A tyrosine in a loop marks this site on the target, a GNAT superfamily N-acetyltransferase from Actinomycetes. The binder is a 64-residue miniprotein. Every structure and binding effect described here is computed, not measured.

Target sequence: MTCRLIAETELSDGQDAQLRRLLAKAFPDRAEHFRRQSWWLARPQWRLILSDDGVPVAHLGIERRRVGVGDDDVYVAGIGHVCTDPAYRGRGLGLELMKHLHAVLPAPYGLLTCSPAVQGFYQAAGWAEVAPGVTMTNVYTGETIESFTHPAMVLGDNFPSGRPIDIRGLPW

Starting binder: MLAERVYIKITPSKKHFKLVKKIEKEIVKRYKKDKNVKVFIFKNLEKIKGETFLVITVQTKEKD

That tyrosine is the target's Y140, and the binder's first helix meets it with F17, V20, K21 and E24. Along the binder's second strand, F40 and F42 lie against target E8 and R43, while L45 pairs its backbone with target R168. Each mutant is made from the best binder so far, the baseline, and compared with it.

## F42K+K43R

Is it true that F42K+K43R would impair recognition of the target?

Prediction: True, recognition would be greatly impaired. Binder F42 rests on target E8, R43 and Q45; lysine keeps only Q45 of these and adds a salt bridge to target E63. Arginine at binder position 43 preserves the hydrogen bond to target Y140, so the lost ring is the likelier cause.

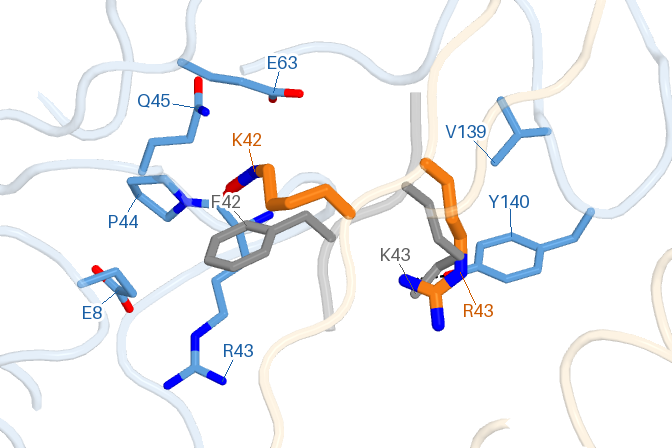
F42K+K43R, with old side chains gray, new ones orange, and target residues, including R43, Q45, E63 and Y140, blue. The close-ups each come from a single predicted structure, whose polar contacts are dashed; only those that persist from model to model count as bonds in the text.

## E24Q+F40K

Is E24Q+F40K a stronger binder?

Prediction: No, it is far weaker. In the baseline, binder E24 hydrogen-bonds to target Y140, and binder F40 covers target E8, T9 and R43. Lysine may be repelled by that arginine, but the mutant cannot be placed reliably, so its contacts are unknown.

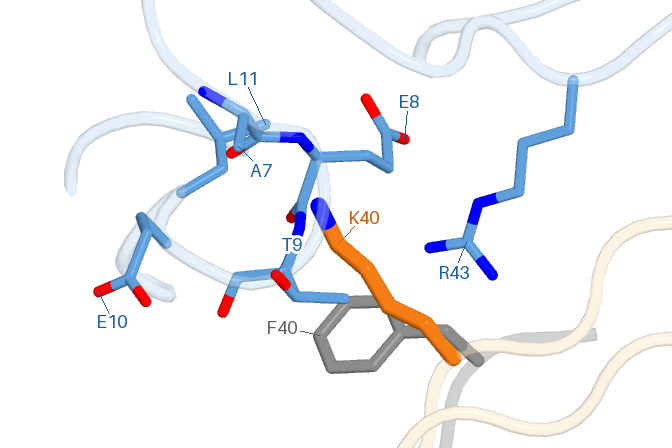
F40K overlaid on the baseline pose, near target E8, T9 and R43.

## F17R+F40L

Does F17R+F40L gain or lose affinity for the target?

Prediction: Neither; affinity is about unchanged. Arginine in the helix still lies against target Y140 and T141, and leucine still covers target E8, T9 and R43, suggesting that neither position requires a ring. Binder K61 loses its salt bridge to target E10, perhaps offset by new hydrogen bonds. The baseline stays.

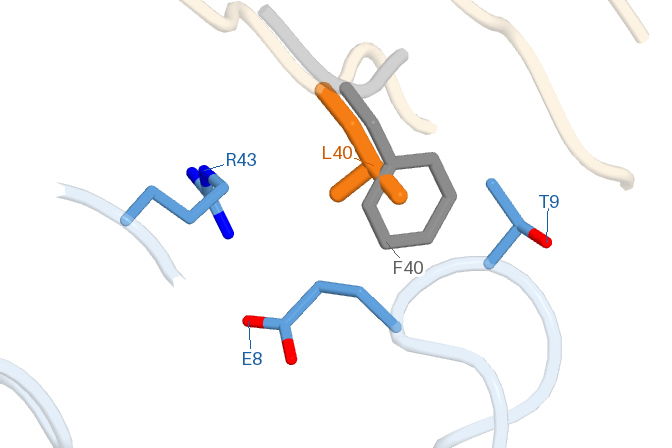
F40L beside target E8, T9 and R43.

## I41E+L45D

I41E+L45D would impair recognition. True?

Prediction: True, and severely. On the second strand, binder I41 only grazes target R43, whereas binder L45 nestles against target T137, V139 and R168. The mutant has no dependable pose; putting a charge into the leucine's partly nonpolar niche is a plausible cause.

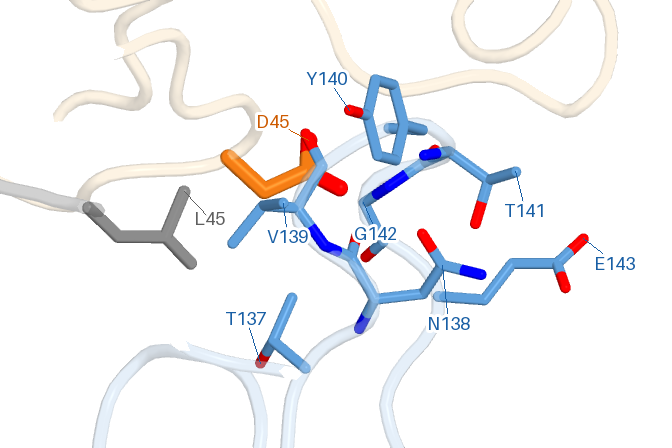
L45D overlaid on the baseline pose, near target T137, V139 and Y140.

## P12I+K21V

Does P12I+K21V bind more strongly?

Prediction: No, it binds more weakly. The binder's loop proline touches target G142, while isoleucine finds no lasting contact. In the helix, the short valine hardly reaches target Y140, which lysine lay against, and binder V20 loses that tyrosine too. Either mutation could be responsible.

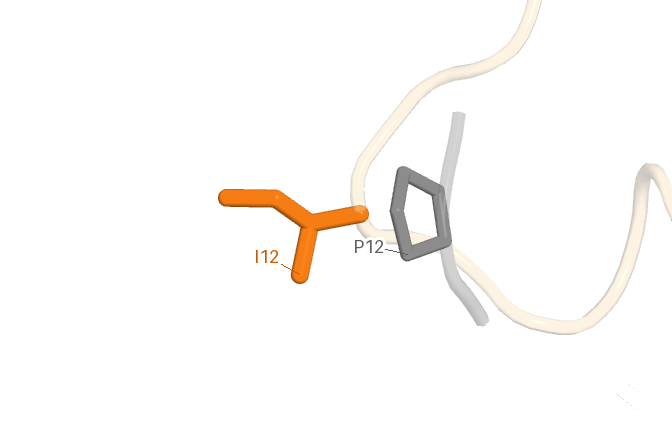
P12I with the old binder overlaid on the new pose and no target residue near enough to draw.

## F17Y+F40H

Is affinity gained or lost with F17Y+F40H?

Prediction: Much affinity is lost. Binder Y17 stays on target Y140 and adds a backbone hydrogen bond there, but leaves target T141. Binder H40 keeps the phenylalanine's neighbours and hydrogen-bonds to the backbone of target E8. These contacts do not explain so large a drop, though histidine may be too polar here.

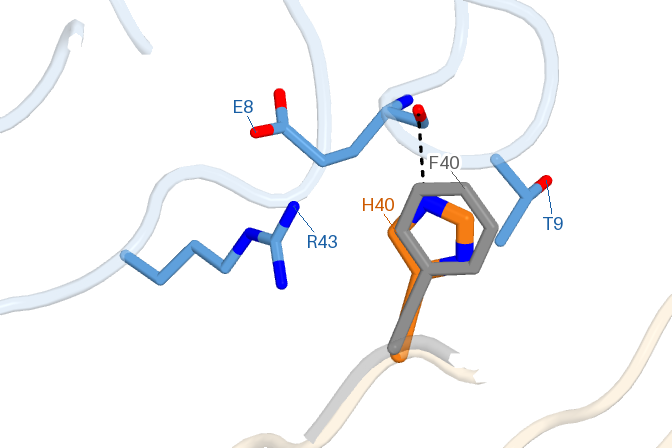
F40H beside target E8, T9 and R43.

## F40E+K61A

Would F40E+K61A impair recognition?

Prediction: Yes, greatly, and no reliable pose emerges. Glutamate would bring a negative charge near target E8, where binder F40 sat. On the third strand, alanine cannot reproduce binder K61's salt bridge to target E10. Both may contribute.

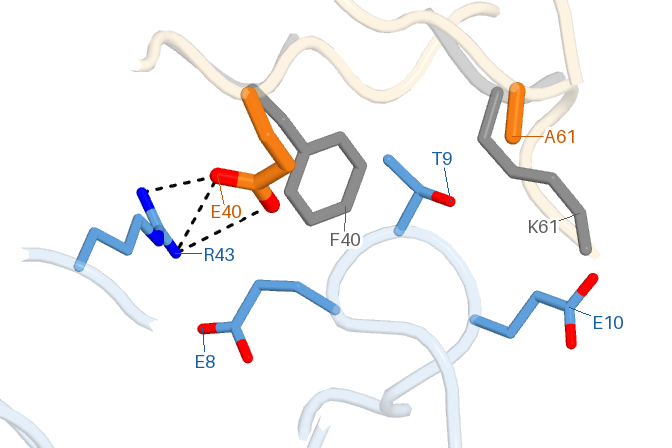
F40E+K61A with target E8, T9, E10 and R43.

## H16N+K21Y

Is H16N+K21Y a stronger binder?

Prediction: Yes, stronger. Binder Y21 lies against target Y140 as lysine did, and a ring may offer that tyrosine a broader surface. In the binder's loop, asparagine gives up histidine's faint contact with target Y140 and T141, while neighbouring binder F17 gains target V139 and G142. Neither mutation is tested alone; both enter the baseline.

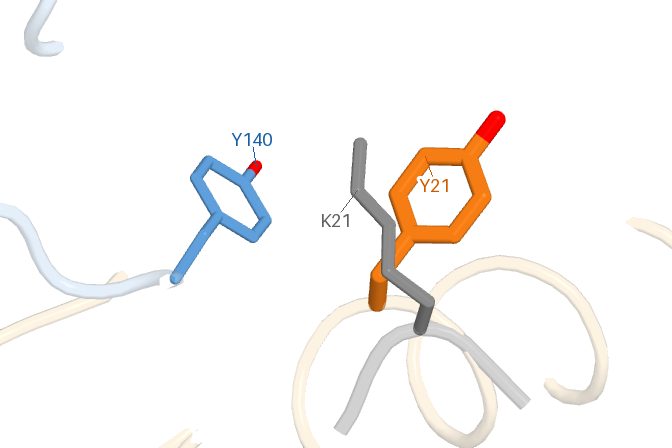
K21Y beside target Y140.

## K47E+Q59D

Does K47E+Q59D gain or lose affinity?

Prediction: It loses a great deal. On the binder's strands, position 47 still touches target R168 and position 59 still touches target T9. Removing a positive charge beside an arginine would seem helpful, and the contacts leave this result unexplained.

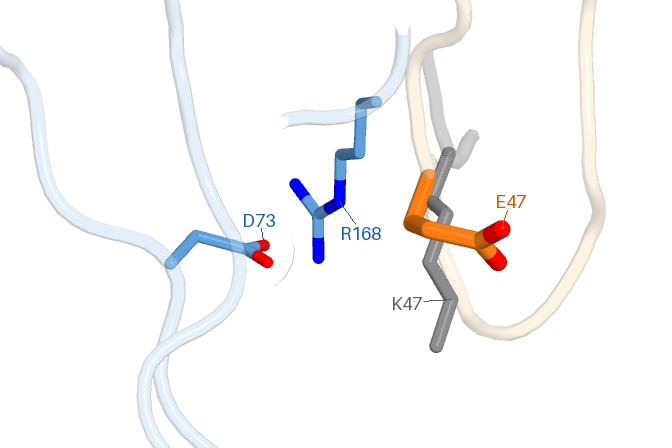
K47E with target D73 and R168.

## K38I+L45Y

K38I+L45Y would impair recognition. True?

Prediction: True, by a wide margin. Isoleucine forfeits binder K38's salt bridge to target D13. Binder Y45 keeps the backbone pairing with target R168 but trades target T137 for V139, and the binder shifts. The missing charge, the bulkier ring or both could account for the loss.

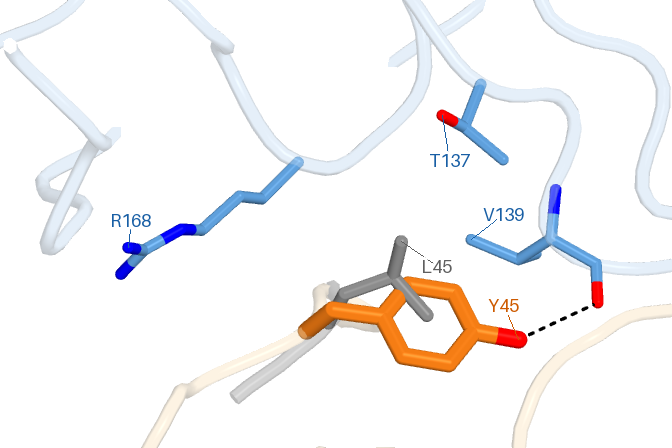
L45Y with target T137, V139 and R168.

## E24S+N44L

Does E24S+N44L make a stronger binder?

Prediction: No, a much weaker one. Serine appears too short to replace binder E24, which touches and hydrogen-bonds to target Y140. On the second strand, leucine settles against target R65, which asparagine only brushed, but that added contact brings no net benefit.

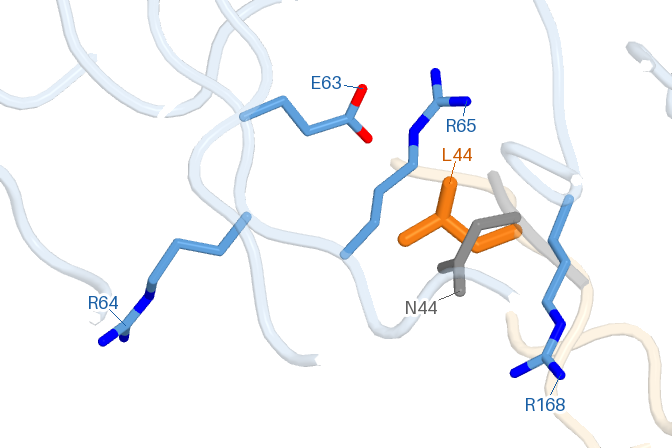
N44L with target E63, R64, R65 and R168.

## F40H+I41D

Does affinity rise or fall with F40H+I41D?

Prediction: It falls sharply, and the binder's placement becomes uncertain. Binder I41 only skims target R43, so suspicion falls on replacing binder F40 against target E8, T9 and R43. However, aspartate is a poor strand former and could also unsettle the binder.

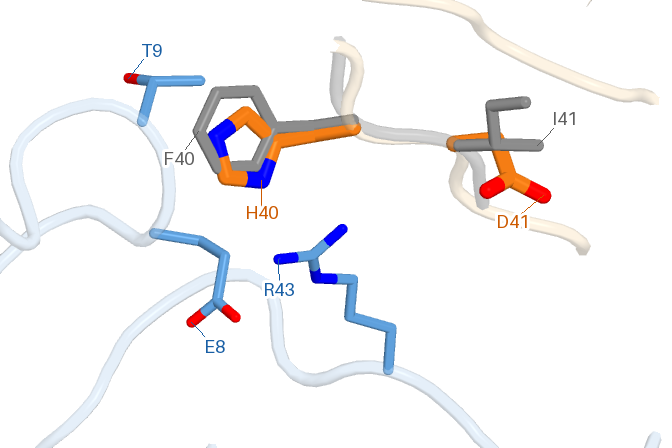
F40H+I41D overlaid on the baseline pose, near target E8, T9 and R43.

## F17Y+F42D

Is it true that F17Y+F42D would impair recognition?

Prediction: True, recognition would suffer badly. The binder takes a different pose, with position 42 leaving target E8, R43 and Q45 for R65 and Y75. Binder Y17 keeps only V139 and Y140 of the target loop. As with F42K, losing the strand's ring may remove an anchor.

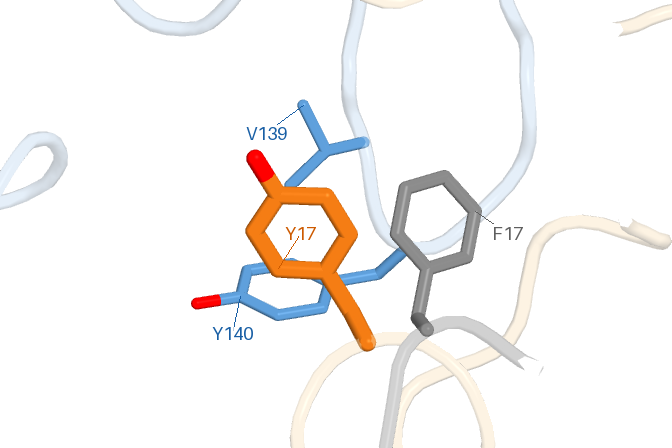
F17Y with the old binder overlaid on the new pose, near target V139 and Y140.

## F17E+K43P

Is F17E+K43P a stronger binder?

Prediction: Yes, it is stronger. Binder E17 touches just Y140 and T141 of the target loop, less than phenylalanine did, and binder P43 keeps target V139 but loses lysine's hydrogen bond to target Y140. Meanwhile, binder K14 gains a backbone hydrogen bond with target T141, and binder P12 meets target V139. Better seating of the two loops may explain the gain, though neither mutation can be credited alone. Both join the baseline.

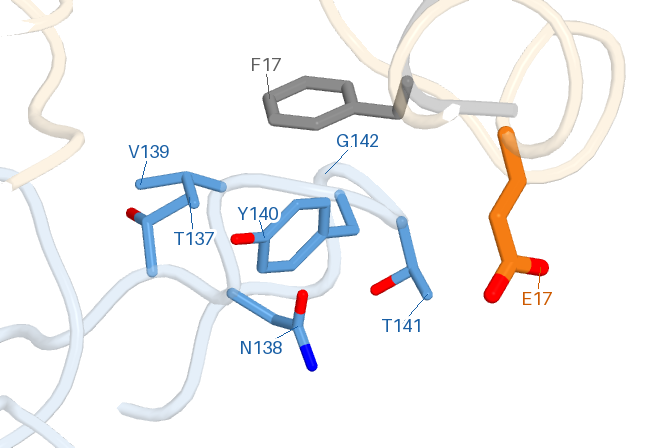
F17E beside the target stretch from T137 to G142.

## T11S+P12K

Does T11S+P12K gain or lose affinity?

Prediction: It loses affinity. Binder position 11 has no stable contact before or after, while lysine gives up proline's contact with target V139. The backbone bond between binder K14 and target T141 also disappears, suggesting that proline helps shape this binder loop.

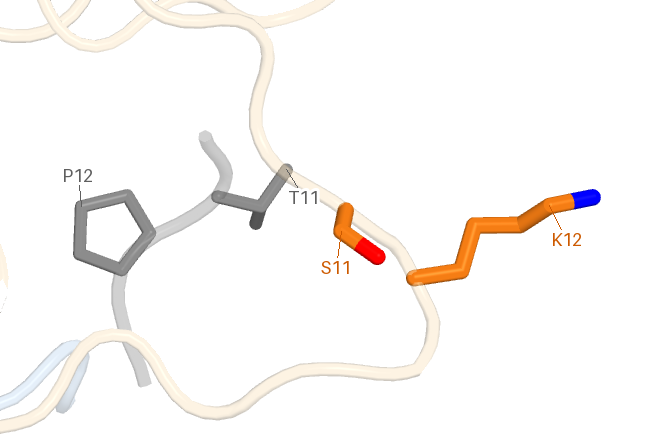
T11S+P12K with the old binder overlaid on the new pose and no target residue near enough to draw.

## N44K+K61R

Would N44K+K61R impair recognition?

Prediction: Yes, severely. In this baseline, binder N44 hydrogen-bonds to target E63 and R65; lysine bonds instead to the backbone of target R64. Binder position 61 switches its salt bridge from target E10 to D13. The pose shifts and binder L45 loses its backbone pairing with target R168, so the new partners may pull the strand out of line.

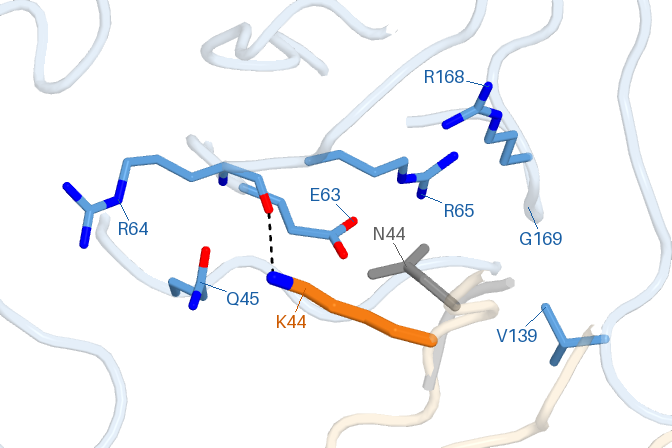
N44K with target E63, R64, R65 and R168.

## Which design comes out best?

The best design carries H16N+F17E+K21Y+K43P. It is predicted to bind far better than the start, with a confidently modelled interface.

Final binder: MLAERVYIKITPSKKNEKLVYKIEKEIVKRYKKDKNVKVFIFPNLEKIKGETFLVITVQTKEKD

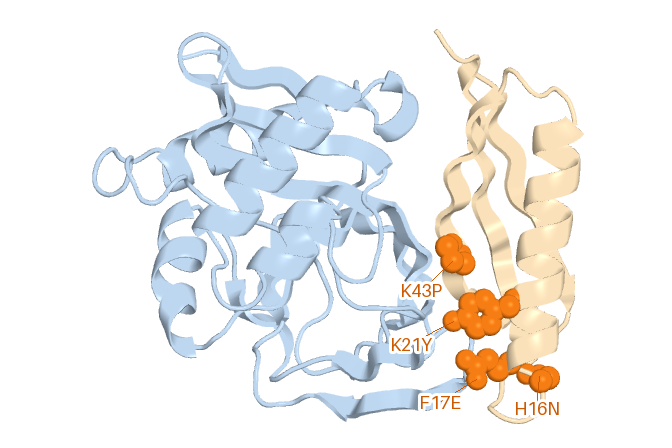
The whole final complex, with the target pale blue, the binder pale orange and the side chains that differ from the start as orange spheres.

## What does this target want from a binder?

The predictions favor surrounding target Y140 with the binder's helix: V20, a tyrosine at 21 and a hydrogen-bonding glutamate at 24. Binder position 17 can be charged, and prolines at 12 and 43 suit contact with target V139.

On the binder's second strand, they favor phenylalanine or leucine at 40 and phenylalanine at 42, both against target R43. A small polar asparagine at 44 suits target E63 and R65, and leucine at 45 sits with its backbone paired to target R168. The best design also keeps salt bridges from binder K38 and K61 to target D13 and E10.

Because the mutations come in pairs, single-position lessons are inferences. Still, the predictions argue against polar or charged replacements at binder positions 40 and 42, acids at 41 and 45, larger side chains at 44 and 45, and giving up P12 or E24.